The target was an acetyltransferase of the GNAT family from Gammaproteobacteria. Its site centred on an exposed helix, flanked on one side by the start of another helix and on the other by a strand and nearby acidic loops. The binder was a nanobody (VHH).

Target sequence: MRHSSDIQIIEAGPQHIPVIHAMIDALAAHLQLGHERVATEQDLHNALFGPQPQAEVILAYVDEAATGFALFYNNYSTFRGRCGLHLEDLYVEPTWRAHGIGKRLLSHLAWLTLQRGCSRLEWWVLGEDEKAIAFYEALGATAKEEWQIFRLRGEPLQALADTSLH

Starting nanobody: QVQLVESGGGLVQAGGSLRLSCAASGRTDDIYYMGWFRQAPGKEREFVAVVIWRDDSIDYAHSVKGRFTISRDNAKNTVYLQMNSLKPEDTAVYYCAVLVRLRGTGFGIYWGQGTQVTVSS

This is the structural model for those sequences.
Amino acid sequence: MRHSSDIQIIEAGPQHIPVIHAMIDALAAHLQLGHERVATEQDLHNALFGPQPQAEVILAYVDEAATGFALFYNNYSTFRGRCGLHLEDLYVEPTWRAHGIGKRLLSHLAWLTLQRGCSRLEWWVLGEDEKAIAFYEALGATAKEEWQIFRLRGEPLQALADTSLH
Amino acid sequence: QVQLVESGGGLVQAGGSLRLSCAASGRTDDIYYMGWFRQAPGKEREFVAVVIWRDDSIDYAHSVKGRFTISRDNAKNTVYLQMNSLKPEDTAVYYCAVLVRLRGTGFGIYWGQGTQVTVSS
Repeated sequence: MRHSSDIQIIEAGPQHIPVIHAMIDALAAHLQLGHERVATEQDLHNALFGPQPQAEVILAYVDEAATGFALFYNNYSTFRGRCGLHLEDLYVEPTWRAHGIGKRLLSHLAWLTLQRGCSRLEWWVLGEDEKAIAFYEALGATAKEEWQIFRLRGEPLQALADTSLH
Repeated sequence: QVQLVESGGGLVQAGGSLRLSCAASGRTDDIYYMGWFRQAPGKEREFVAVVIWRDDSIDYAHSVKGRFTISRDNAKNTVYLQMNSLKPEDTAVYYCAVLVRLRGTGFGIYWGQGTQVTVSS
């Protein structure tokens, strides 16, 4: 039977933007975030392949079919003095779930993390998503519940920026 | 197994117009989107214009917005790119792309062979 040996992981190029866009749309619909603004094709091109890339994508293929993706970016840890990777999006087509594609994508990111001399791979998960949390814990990931995410955006961001002395 | 037939490229003076067309055939039951990319010598392939099949939403690269218009003919699984007010920097090989959903599972992308557009000053 066709299992993990039939799954190919590739690093995305500009020619893969259509497939990435379609999968991001599918992820947004699955999470019931369809009313949220989704990145346009131009937004994705700029973020992934512009003069200052902000993120990278790997894709999971079975034969001709793109079946999942991971979007990630570098970050830095001052305590270890080494980089890390942050996983922004992990998506597997529903009909391909439980075929090891999610694990294969994470396994590749873990390998890439070490290959780049980085020391950690991290991501966020909704606190109520018990299935995803169990999956991640089975891979040896641990929740870092002692930290909170703070976000400044819109008018408060502008207001704080306006107090800058340059 | 999707085949794409592109046409409409050529040589044109700056300020001129060209119209590209791309017809998809074969396994076209589940087109998700069709669109155009281009690649200039020594550069990466870049997005130009796309039509999402489900809702007819359209997006353009910033560099062509207002000058290029993408349109579709559902009966023929065909997209057109009307390129007006052409500039030398539009010179590139233009590729048609079609994204299909394969058998209710993953996505497959198919590309045409490309058509040369050359804009001379």

Residues are numbered sequentially along each chain, without an antibody scheme. Nothing was measured in the laboratory, and both the structures and the effects of the substitutions were computed. In the starting model, CDR3 lay across target Pro18, Val19, Ala22 and Met23 and reached the strand at Ala66, while CDR1, CDR2 and the framework met target Thr40, Glu41 and Gln42. Each step was made on the running best and compared with it.

The first step combined G106S and F107H in CDR3. Binder Gly106 grazed target Ala65, Ala66, Glu93 and Trp96, while binder Phe107 rested on target Val19, Ala22 and Met23 and shared a backbone hydrogen bond with Ala66. The modelled interface deteriorated, and the starting design was retained. The variant could not be placed reliably. A polar histidine may have suited the hydrophobic helix face poorly, although the serine could also have been responsible.

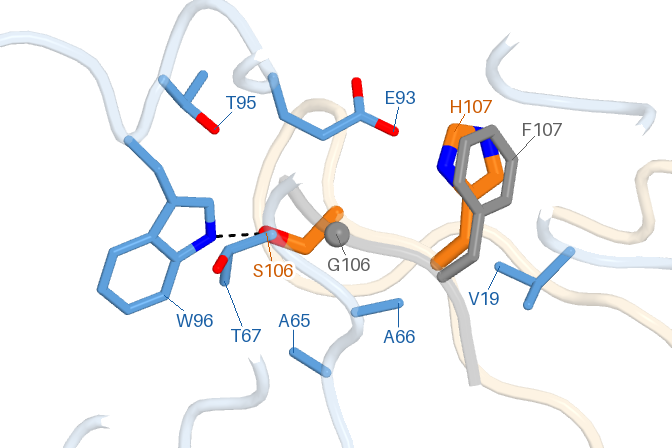
G106S and F107H are shown near target Val19, Ala66, Glu93 and Trp96, with old side chains in gray, new ones in orange and target residues in blue. The close-ups each come from a single predicted structure, whose polar contacts are dashed; the text goes by what most predictions agree on, which may be fewer bonds.

The next substitution, G108K, replaced a CDR3 glycine that only brushed target Glu64. Predicted affinity increased, making this variant the running best. The lysine lay against Glu64 and formed a salt bridge with it, which probably outweighed the packing lost by binder Leu102 and Thr105.

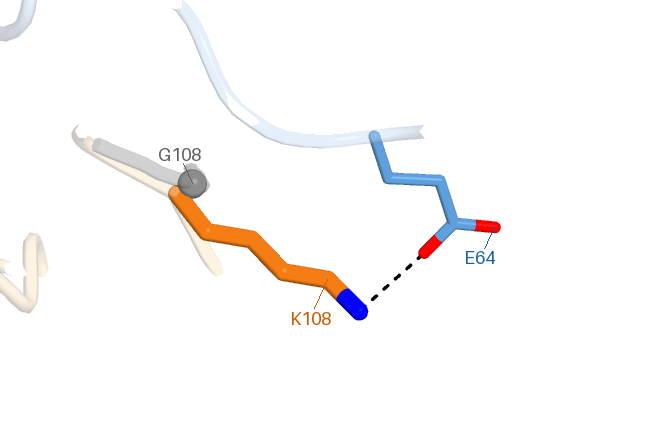
G108K is shown beside target Glu64.

V50H in CDR2 was then paired with F107H. Binder Val50 touched target Glu41, and binder Phe107 now contacted target Ala22, Met23 and Glu93 while bonding to the Ala66 backbone. The calculation strongly disfavored the pair, which was dropped. No dependable binding mode emerged. The recurrence of F107H cast suspicion on it, but it had not been tested alone.

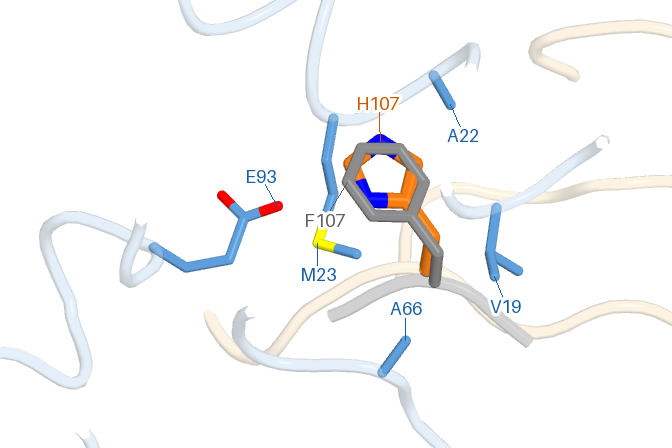
F107H is shown among target Val19, Ala22, Met23, Ala66 and Glu93.

S57T altered a CDR2 serine that had no persistent contact with the target. Predicted affinity was essentially unchanged, and serine was kept. The threonine likewise found no partner, presumably leaving its extra methyl group with nothing to contribute.

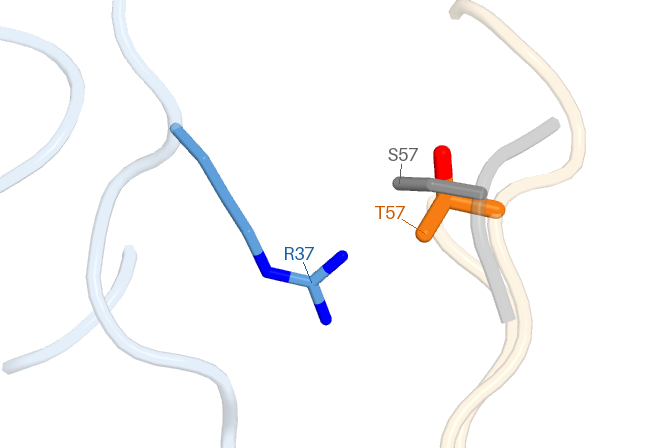
S57T is shown with target Arg37.

In CDR3, R101Y replaced an arginine that formed a salt bridge with target Glu93. The calculation was indifferent to the exchange, so the running best stood. The tyrosine hydrogen-bonded to the same glutamate, and binder Thr105 gained contact with target Ala65. A neutral donor could apparently stand in for the charge here.

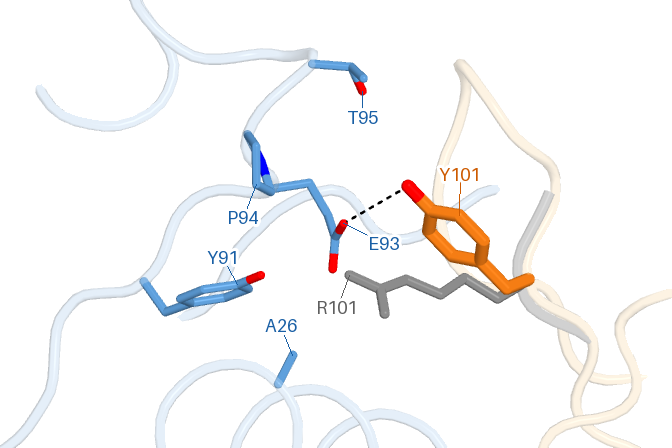
R101Y is shown near target Tyr91, Glu93 and Thr95.

The following step joined D59L in CDR2 with F107V. Binder Asp59 hydrogen-bonded to target Thr40 and the backbone of Glu41 and Gln42, while binder Phe107 engaged target Ala22, Met23, Ala66 and Glu93. The modelled interface deteriorated sharply, and both substitutions were discarded. The complex had no well-defined arrangement. A leucine side chain cannot accept hydrogen bonds and valine lacks the reach of phenylalanine, so either change could have accounted for the loss.

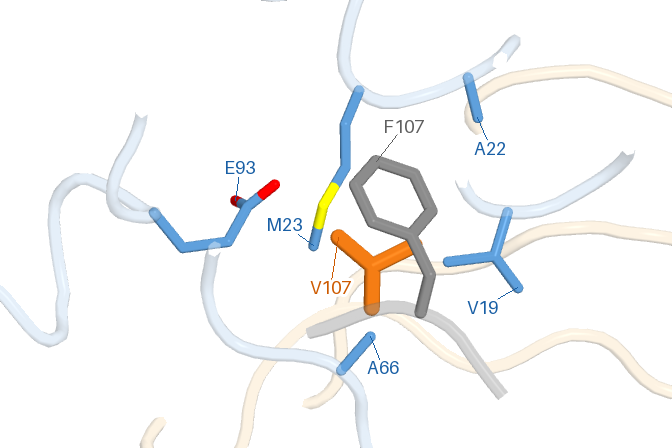
F107V is shown with target Val19, Ala22, Met23, Ala66 and Glu93.

D55Y in CDR2 and L102W in CDR3 enlarged residues that made no steady contact with the target. Predicted affinity stayed level, and neither was carried forward. The tyrosine packed against target Asp25 and hydrogen-bonded to it, whereas the tryptophan remained unengaged. Binder Asp59 lost its hydrogen bond to target Thr40, which may have offset any gain.

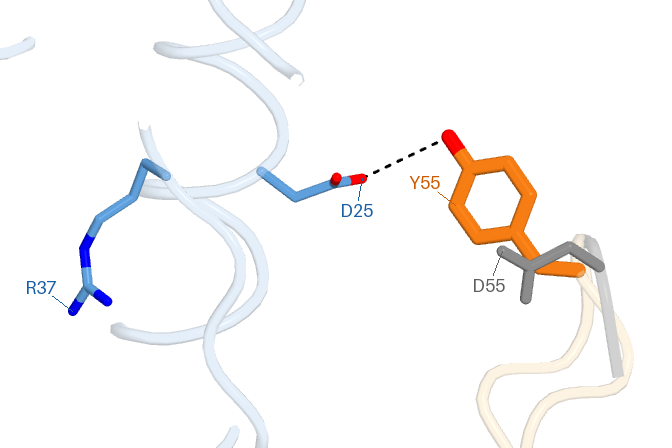
D55Y is shown near target Asp25 and Arg37.

T105P changed a CDR3 threonine whose backbone hydrogen-bonded to target Trp96. The modelled interface neither improved nor deteriorated, and threonine remained. Proline instead packed against target Ala65 and Trp96, suggesting an even trade of polar for nonpolar contact.

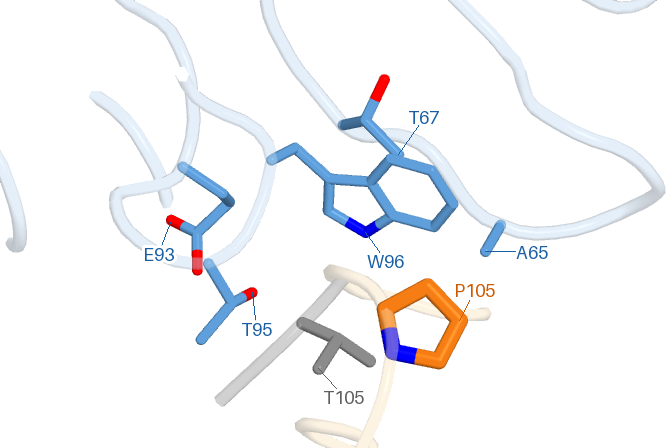
T105P is shown beside target Ala65, Thr95 and Trp96.

In CDR1, Y32F removed the hydroxyl from a tyrosine that lay on target Ala22 and hydrogen-bonded to Asp25. There was no appreciable change in predicted affinity, and the substitution was not adopted. The phenylalanine ring touched both target residues, so the hydrogen bond appeared dispensable.

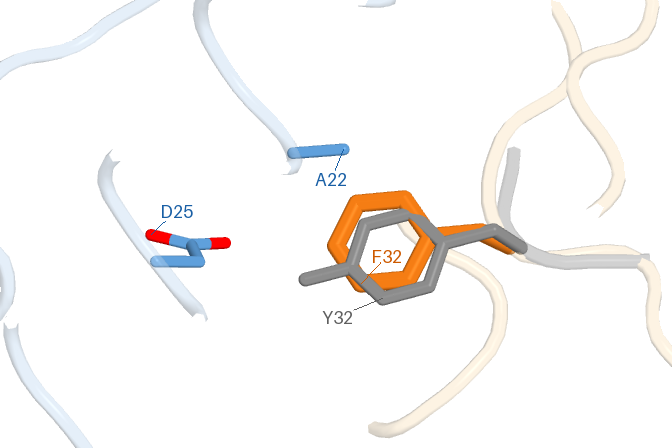
Y32F is shown with target Ala22 and Asp25.

G106W introduced a tryptophan in CDR3 where glycine lightly touched target Ala65, Ala66 and Glu93. It was expected to reduce affinity greatly and was rejected. No reliable complex was predicted. The loop probably passed too close to the target strand to admit an indole, or needed a backbone conformation that glycine adopts more easily.

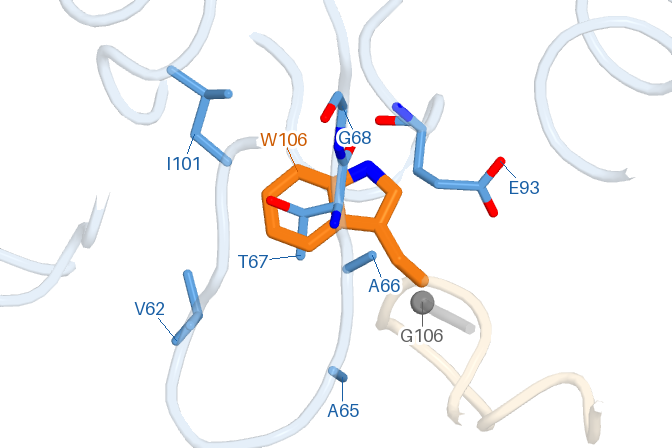
G106W is laid onto the earlier design's pose, near target Ala65, Ala66, Thr67 and Glu93.

The next step, I109L, altered the branching of a CDR3 side chain that sat against target Pro18. The modelled interface improved, and leucine entered the running best. It kept that contact and also reached target Val19, which suggested a closer fit to this nonpolar part of the helix.

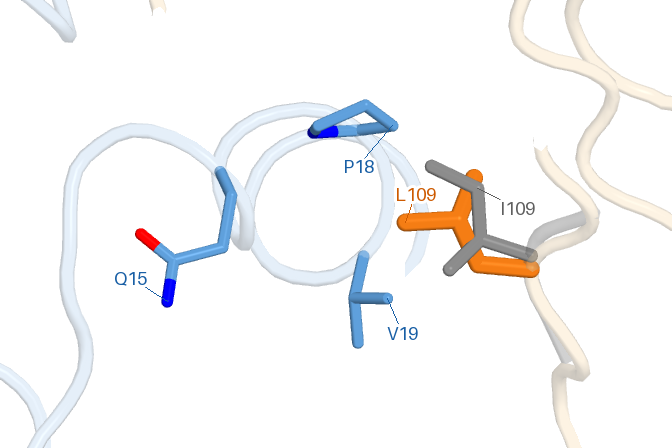
I109L is shown beside target Gln15, Pro18 and Val19.

L99V shortened another CDR3 residue, one that contacted target Pro18 and Val19. The calculation favored it, and it was carried forward. Valine retained both partners and added target Ala22. Binder Tyr32 also gained contact with target Ala26, and binder Tyr33 with target His21, although some CDR2 contacts were lost. The smaller side chain may have let CDR1 and CDR3 settle more closely onto the helix.

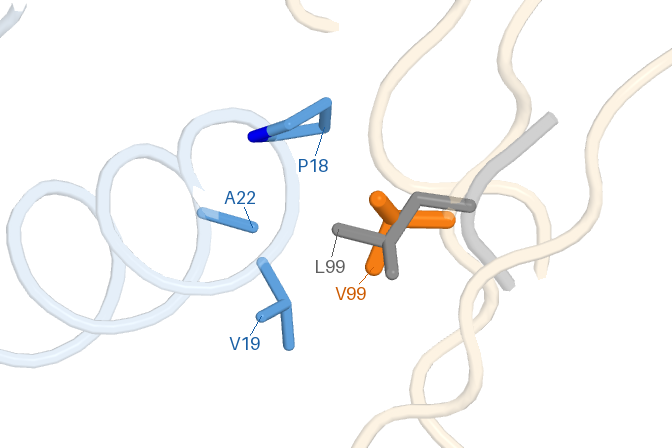
L99V is shown against target Pro18, Val19 and Ala22.

K108A truncated the CDR3 lysine, which by then lay along target Glu64 and Ala65 without its earlier salt bridge. Predicted affinity decreased, so lysine was kept. Alanine scarcely reached Glu64, and amid other shifts binder Tyr32 lost its hold on target Ala26. Taken with the original glycine, this implied that the position benefited from a side chain long enough to pack there.

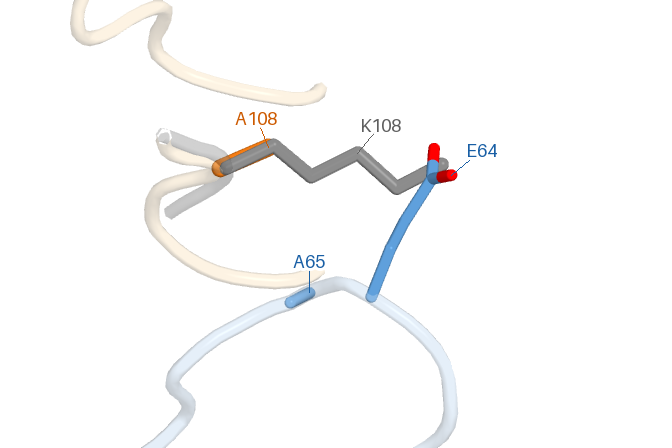
K108A is shown with target Glu64 and Ala65.

L109M lengthened the CDR3 residue that now rested on target Pro18 alone. The modelled interface was about as good as before, and leucine stayed. Methionine spread over target Gln15, His16, Pro18 and Val19, but the cost of ordering a more flexible side chain may have cancelled the wider contact.

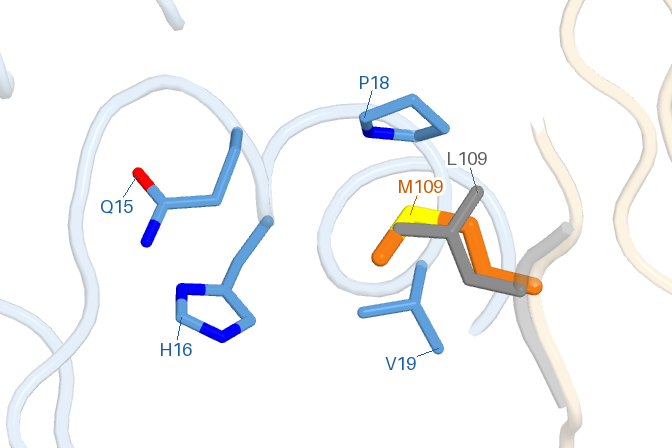
L109M is shown among target Gln15, His16, Pro18 and Val19.

F107L and K108L were then made together in CDR3. The phenylalanine contacted target Val19, Ala22, Met23 and Glu93 and bonded to Ala66, while the lysine touched target Glu64 and Ala65. The pair was disfavored by the calculation and set aside. Binder Leu107 kept the backbone bond but no longer reached target Val19, binder Leu108 kept the lysine's partners, and CDR1 lost contact with target His21 and Ala26. Poorer filling of the helix face or loss of positive charge beside a glutamate could each explain the result.

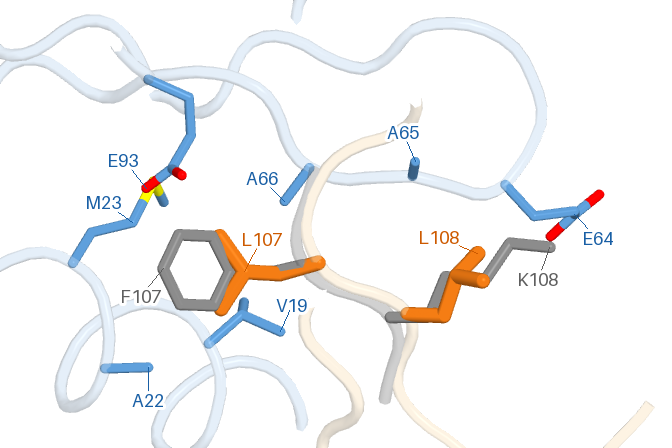
F107L and K108L are shown near target Val19, Ala22, Met23, Glu64 and Ala65.

Another step combined Y32F with I52R in CDR2. Binder Tyr32 packed against target Ala22, Asp25 and Ala26, hydrogen-bonding to Asp25 and the Ala26 backbone, whereas binder Ile52 only skimmed target His21 and Asp25. Predicted affinity decreased, leaving the running best unaltered. The phenylalanine retained packing with Ala22 and Asp25. The arginine hydrogen-bonded to His21 and formed a salt bridge with Asp25, but it approached target Arg37, and binder Arg54 lost its own bridge to Asp25. Because Y32F alone had been neutral, crowding of positive charges seemed the likelier cause, although that test preceded the tyrosine's contact with Ala26.

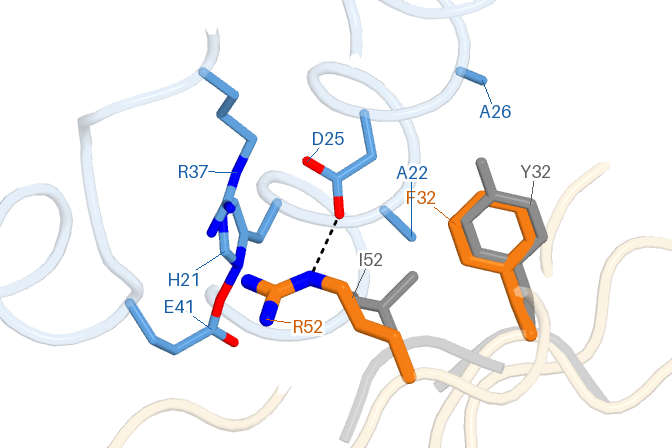
Y32F and I52R are shown with target His21, Ala22, Asp25, Ala26 and Arg37.

V99W enlarged the CDR3 valine that sat on target Pro18, Val19 and Ala22. The modelled interface deteriorated severely, and valine was retained. The variant had no clear placement on the target. Since valine had also been preferred to leucine, the space against the helix was probably too tight for a tryptophan.

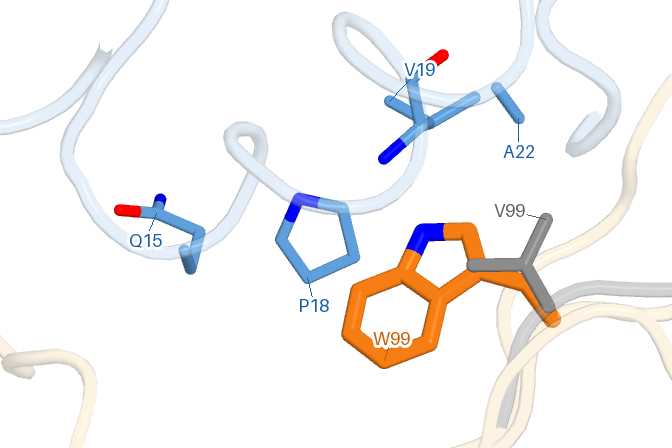
V99W is shown with target Gln15, Pro18, Val19 and Ala22.

Y32I was next paired with I58T in CDR2. The tyrosine still engaged target Ala22, Asp25 and Ala26, while binder Ile58 had no lasting target contact. The pair was expected to enhance affinity and became the running best. Binder Ile32 touched only target Ala22, and the threonine stayed out of the interface. Elsewhere, binder Ile52 packed against target His21, and binder Asp59 regained its hydrogen bond to target Thr40 and packed against Glu41. The substituted residues' own contacts did not explain the gain. Better seating of CDR2 might, but neither substitution could be credited separately.

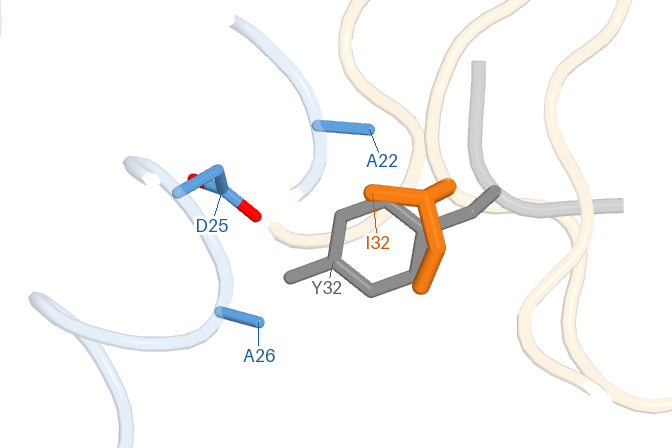
Y32I is shown beside target Ala22, Asp25 and Ala26.

This variant was the best overall. It carried Y32I, I58T, L99V, G108K and I109L, and its interface was modelled with confidence and was greatly improved over that of the starting nanobody.

Final nanobody: QVQLVESGGGLVQAGGSLRLSCAASGRTDDIIYMGWFRQAPGKEREFVAVVIWRDDSTDYAHSVKGRFTISRDNAKNTVYLQMNSLKPEDTAVYYCAVVVRLRGTGFKLYWGQGTQVTVSS

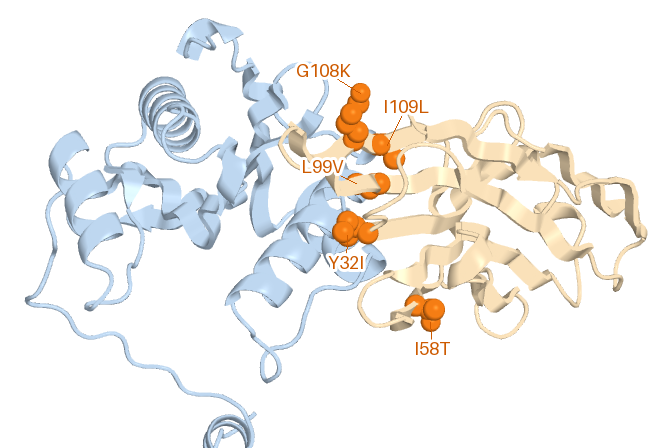
The whole final complex is shown with the target in pale blue, the binder in pale orange and the side chains that differ from the start as orange spheres.

Taken together, the predictions favored a binder whose CDR3 fitted closely onto the nonpolar helix face of target Pro18, Val19, Ala22 and Met23. This meant a compact valine at binder position 99, leucine or methionine at 109, and phenylalanine at 107, although the last was only ever replaced alongside another residue. At binder position 108, a lysine long enough to lie along target Glu64 was preferred to glycine or alanine, while either arginine or tyrosine at 101 could bond to target Glu93. Around this core, the final model had binder Ile32 on target Ala22, binder Arg54 paired with target Asp25, and binder Tyr33 and Asp59 holding the target segment from Thr40 to Gln42. The calculation disfavored tryptophan at binder positions 99 and 106 and, less certainly, an arginine at 52 close to target Arg37 or a leucine in place of binder Asp59.